# Mutations in a nanobody designed against ribonuclease VapC from Actinomycetes

Target: MIILDTNVISELMRGGSAEITRWLASVRGDDLHTTVITRAEIGYGIARLPDGRRRDQLRGRARTVFAQIADRTLSLDVAAADRYGELVAARERSGRPISAPGAQIASIAFVHGATVATRNTADFADCGVDVVNPFAA

Starting nanobody, numbered sequentially along the chain: QVQLQESGGGLVQAGGSLRLSCAASGSKSRFLLMGWYRQAPGKQRELVAVIIVGEINYADSVKGRFTISRDNAKNTVYLQMDSLRPEDTAVYYCNALSLGASYTNYWGQGTQVTVSS

All structures and effects on binding described here were computational predictions, not measurements.

## 1. R30S

In the R30S mutant, the predicted interaction with the target was preserved. This CDR1 residue hydrogen-bonded to target Q68 through its backbone, and serine did the same, suggesting that the long, charged side chain contributed little. The starting design remained the incumbent.

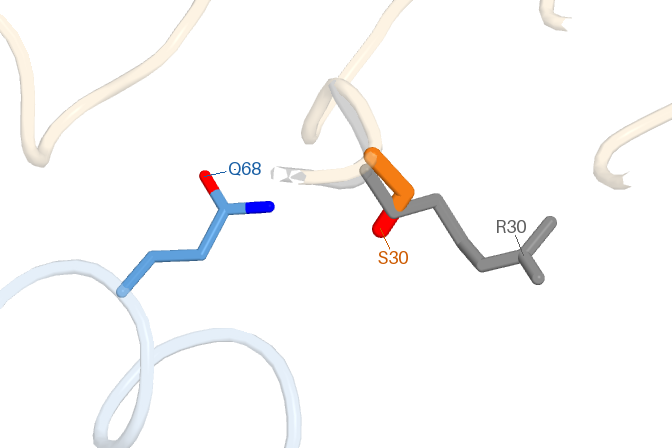
R30S near target Q68, with the old side chain in gray, the new one in orange and target residues in blue. Throughout, dashed lines are the polar contacts of just the one model drawn; the discussion ignores those that don't recur across predictions.

## 2. V53L

For this binder, V53L was predicted to help binding. In CDR2, valine had rested against R61, T64 and V65 of a target helix. Leucine touched R61 and T64 and added a hydrogen bond from its backbone to R61, so the longer side chain may have seated the loop better. This mutant became the incumbent.

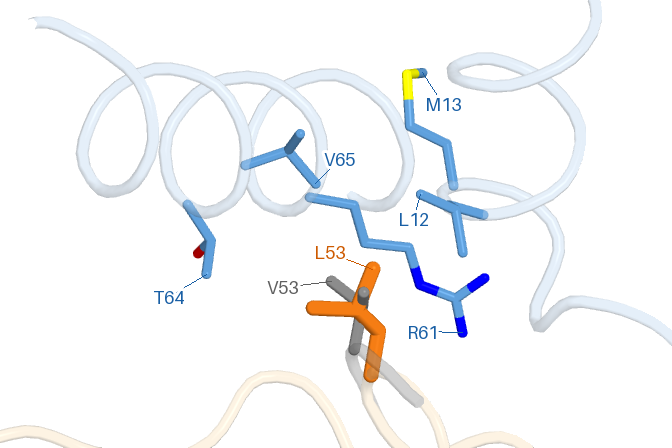
V53L with target residues including R61, T64 and V65.

## 3. L53Q

Engineered into the incumbent, L53Q preserved modelled binding. Glutamine kept both the packing and the backbone hydrogen bond with target R61, lost T64, and added a bond to the R61 backbone. Binder L32 also reached target L12. Polar contact apparently compensated for reduced packing, and leucine was retained.

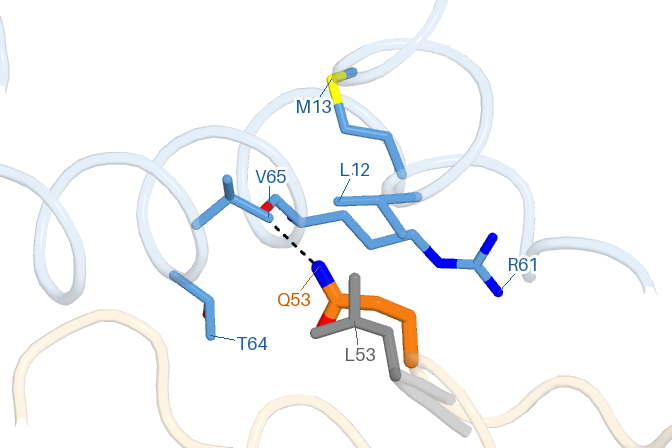
L53Q with target M13, R61, T64 and V65.

## 4. I52R

I52R was expected to weaken the complex. Like isoleucine, arginine at this CDR2 position lay against target G15, and it added a hydrogen bond to the G16 backbone. However, the binder shifted: despite new contacts elsewhere, its L47 lost target A18 and T21, and its V50 lost T21. The long side chain probably fitted poorly against this glycine-rich loop, and it was not kept.

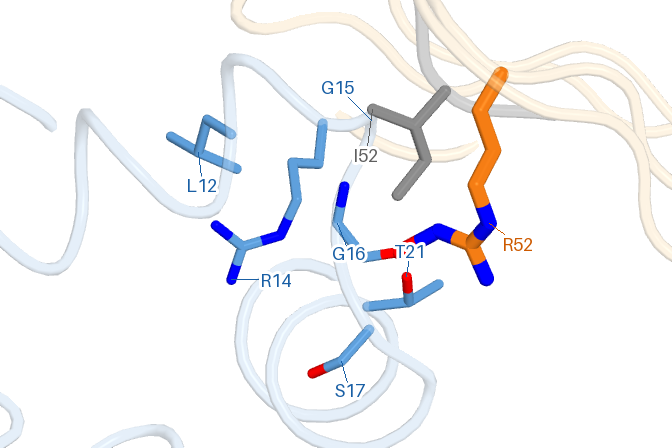
I52R with target R14, G15, G16 and T21.

## 5. E55I

With E55I, predicted affinity fell sharply. The CDR2 glutamate had touched target G15 and formed a salt bridge with R61. Isoleucine packed against R61, T64 and V65 but could not pair with the charge. The binder moved, with its I52 leaving target G15 and its R30 forming a salt bridge to target D71. The original charge pair seemed to anchor CDR2, and glutamate was retained.

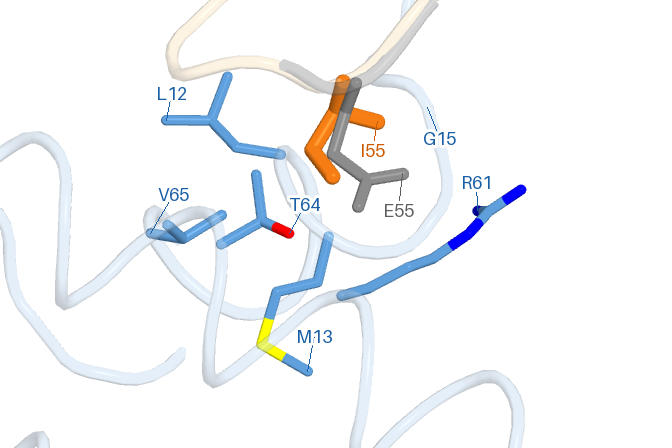
E55I with target G15, R61, T64 and V65, with the old binder superimposed on the new pose.

## 6. A101G

After A101G, the binder showed a loss in computed affinity relative to the incumbent. Both residues at this CDR3 position hydrogen-bonded to target R72 through their backbone, so the contacts did not explain the loss. Alanine stayed.

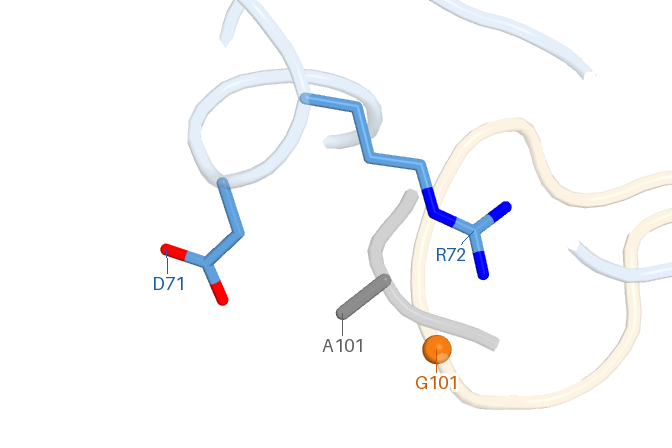
A101G beside target D71 and R72.

## 7. L99E

In the L99E mutant, the predicted interaction was greatly weakened. The CDR3 leucine had packed against target I69 and made a backbone hydrogen bond to Q68. With glutamate, no reliable binding arrangement emerged, so new contacts could not be assigned. A charge on this nonpolar patch was plausibly costly, and the mutation was discarded.

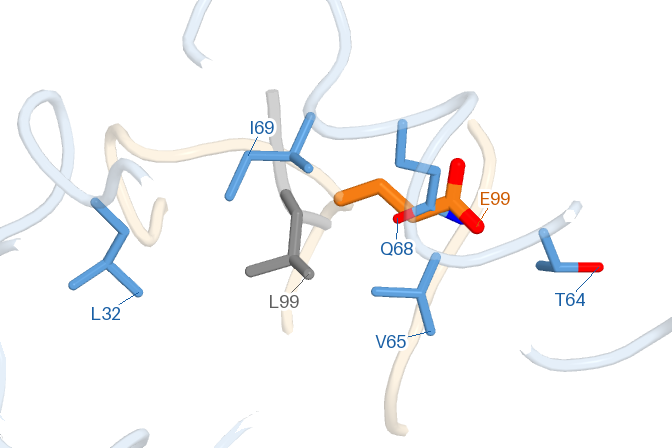
L99E with target L32, Q68 and I69, with the mutant superimposed on the earlier design's pose.

## 8. A101F

A101F hindered binding in the prediction. The backbone hydrogen bond to target R72 persisted, and binder L99 gained one to the same residue, but the ring found no packing partner. As with glycine, the contacts gave no clear cause. Alanine, perhaps best suited to the loop's shape, was retained.

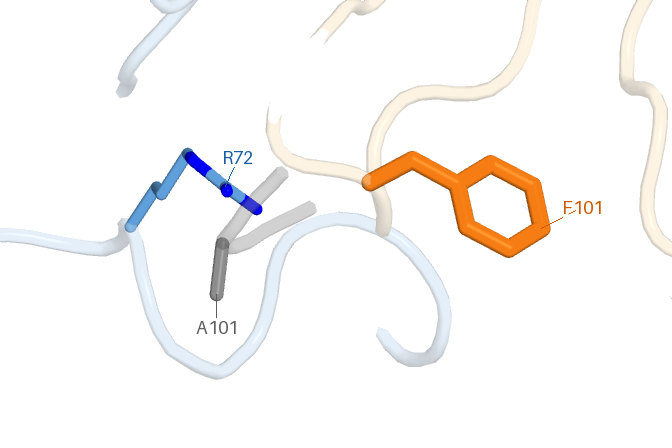
A101F beside target R72, with the old binder superimposed on the new pose.

## 9. T104G

Introduced into the incumbent, T104G tightened predicted binding. Neither residue at this CDR3 position made steady contact with the target. However, neighboring Y103 gained hydrogen bonds to the backbone of target D31 and L32 and packed against R72, while binder G100 lost its backbone bond with target Q68. Glycine's flexibility may have let the loop settle differently. The incumbent became V53L+T104G.

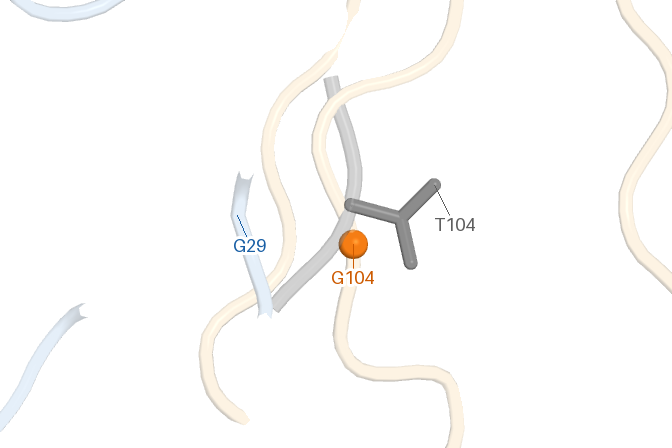
T104G with target G29.

## 10. L32P

L32P was expected to weaken the complex greatly. This CDR1 leucine had only grazed target L12, V65 and Q68. Proline packed against Q68, but CDR3 suffered: binder L97 lost target L24, L99 lost target L32, and Y103 lost its bond to target D31. The leucine may have supported the neighboring loop in a way that rigid proline could not, and it was kept.

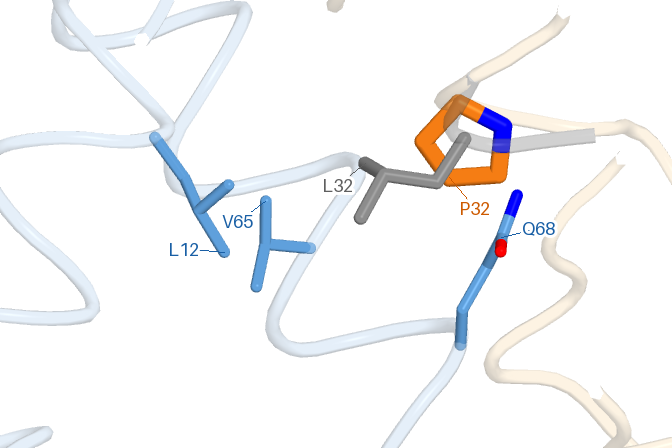
Binder L32P with target L12, V65 and Q68.

## 11. N105W

When the binder carried N105W, its modelled affinity dropped steeply. The CDR3 asparagine had hydrogen-bonded to the backbone of target L24, A25 and V27, at the end of a helix. Tryptophan packed against L24 and A25 but kept only the L24 bond, and framework Y37 lost its hold on target T21 and A25. A compact amide evidently suited this exposed backbone better than a bulky ring. Asparagine stayed.

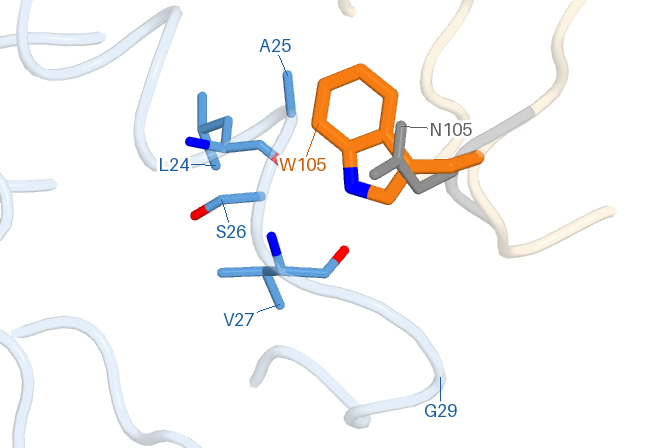
N105W with target L24, A25 and V27.

## 12. L97F

After L97F, predicted affinity was on a par with that of the incumbent. Phenylalanine extended this CDR3 position's packing from target L24 to V27 and L32, and binder L33 also reached L24. Meanwhile, binder L99 lost target Q68 and I69, and Y103 lost its bond to target D31. The gains and losses appeared to cancel, and the incumbent was unchanged.

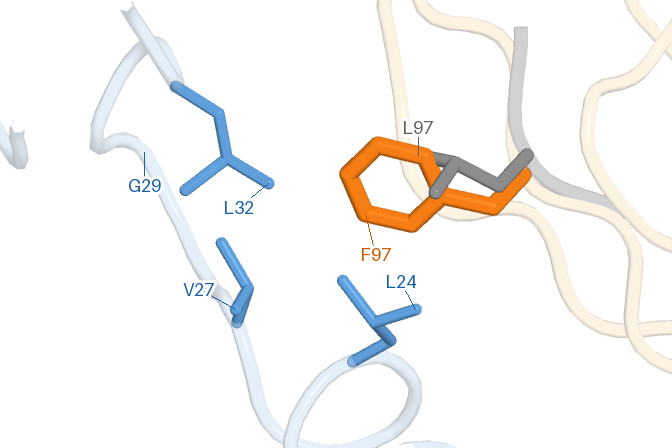
L97F with target L24, V27 and L32.

## 13. Y103W

In the Y103W mutant, the computed interaction was weakened. Tyrosine had packed against target D30, L32 and R72 and hydrogen-bonded to the backbone of D31 and L32. Tryptophan only packed, against V27 and L32, although binder G100 regained its bond with target Q68. Losing polar contact with this target loop probably mattered, and the mutation was dropped.

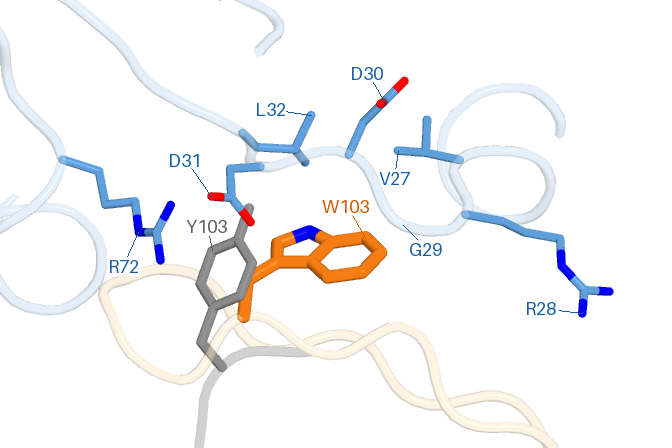
Y103W with target V27, D30, D31, L32 and R72.

## 14. V50P

V50P was predicted to be binding-neutral. Proline, like valine, lay against target T21, suggesting that either small nonpolar residue sufficed at this CDR2 position. Binder L53 gained contact with target M13 and N57 bonded to the target G16 backbone, while Y103 lost its bond to target D31. Valine was retained.

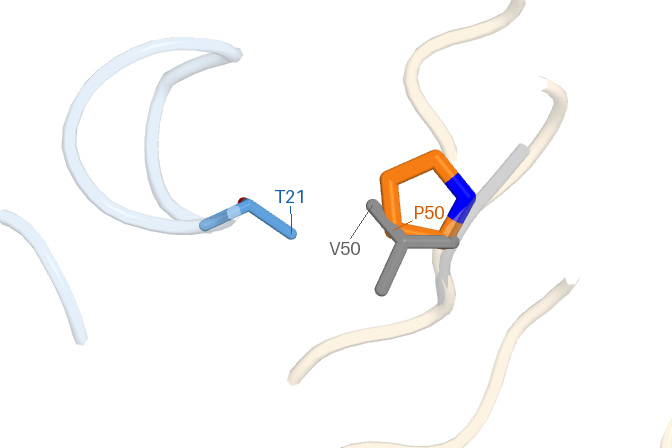
V50P beside target T21.

## 15. Y103E

Placed in the incumbent, Y103E tightened modelled binding. The tyrosine's contacts with target D30, D31, L32 and R72 gave way to hydrogen bonds from the glutamate's backbone to G29 and D30. Binder G100 again bonded to target Q68, but that had also occurred with tryptophan. No salt bridge was evident, so the gain more likely came from the new backbone pairing than from charge. The incumbent became V53L+Y103E+T104G.

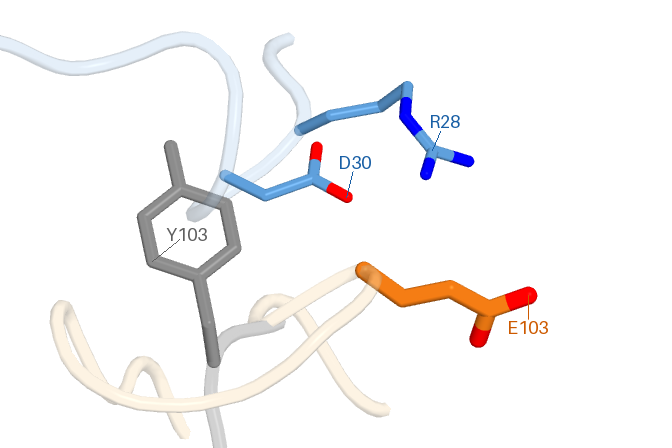
Y103E with target R28 and D30, with the old binder superimposed on the new pose.

## 16. L32F

L32F was expected to weaken the complex. Phenylalanine packed against target L12 and V65, which leucine had only brushed, and binder E103 gained a salt bridge to target R28. However, binder L99 lost its packing on target L32 and its bond to Q68. As with proline, replacing this leucine seemed to unsettle CDR3, and the mutation was not kept.

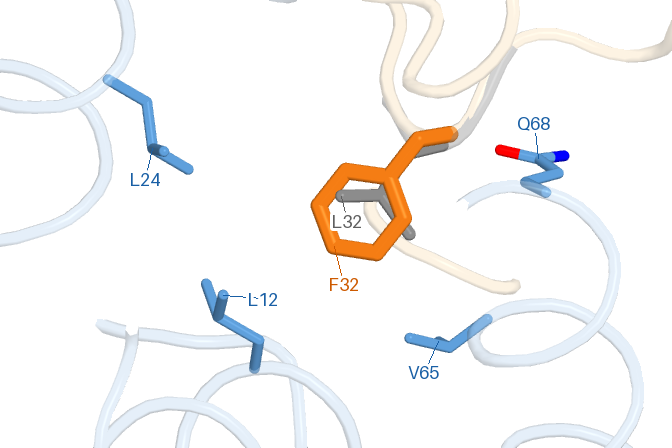
Binder L32F with target L12, L24, V65 and Q68.

## Final design and preferences of the target

The best design, V53L+Y103E+T104G, was predicted to bind far better than the starting nanobody, and its interface was modelled with confidence.

Final sequence: QVQLQESGGGLVQAGGSLRLSCAASGSKSRFLLMGWYRQAPGKQRELVAVIILGEINYADSVKGRFTISRDNAKNTVYLQMDSLRPEDTAVYYCNALSLGASEGNYWGQGTQVTVSS

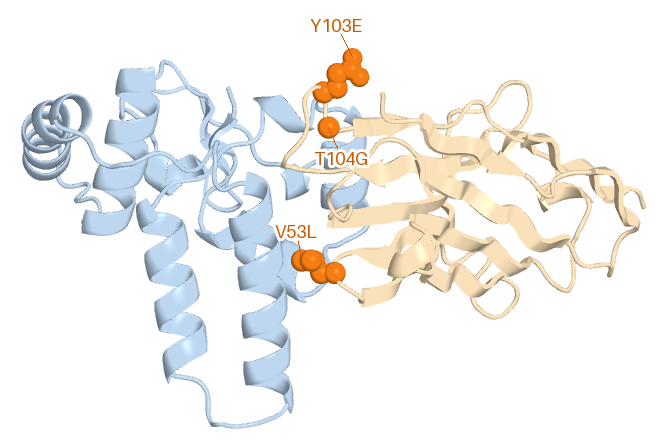
The final complex, with the target in pale blue, the binder in pale orange and side chains that differ from the start as orange spheres.

The predictions favored a binder that engaged the target helix around R61 through CDR2, with an acidic residue at position 55 for the salt bridge and leucine, or equally glutamine, at 53. In CDR3, they favored nonpolar L99 against target L32, Q68 and I69, leucine or phenylalanine at 97 against target L24, and the small amide of N105 against the backbone of target L24, A25 and V27. Glycine at 104 and glutamate at 103 were preferred, the latter pairing through its backbone with target G29 and D30. Framework residues Y37, L47 and W107, which were never varied, covered target A18, T21 and A25.

Binder positions 30 and 50 tolerated the substitutions tried, whereas L32 and A101 were best left alone despite making little side-chain contact. The predictions disfavored a hydrophobic replacement for E55, an acidic residue at 99, arginine at 52, proline at 32, glycine at 101, and large rings at 32, 101 and 105, as well as tryptophan at 103. Extra packing at a mutated site generally brought no predicted benefit when it displaced contacts elsewhere.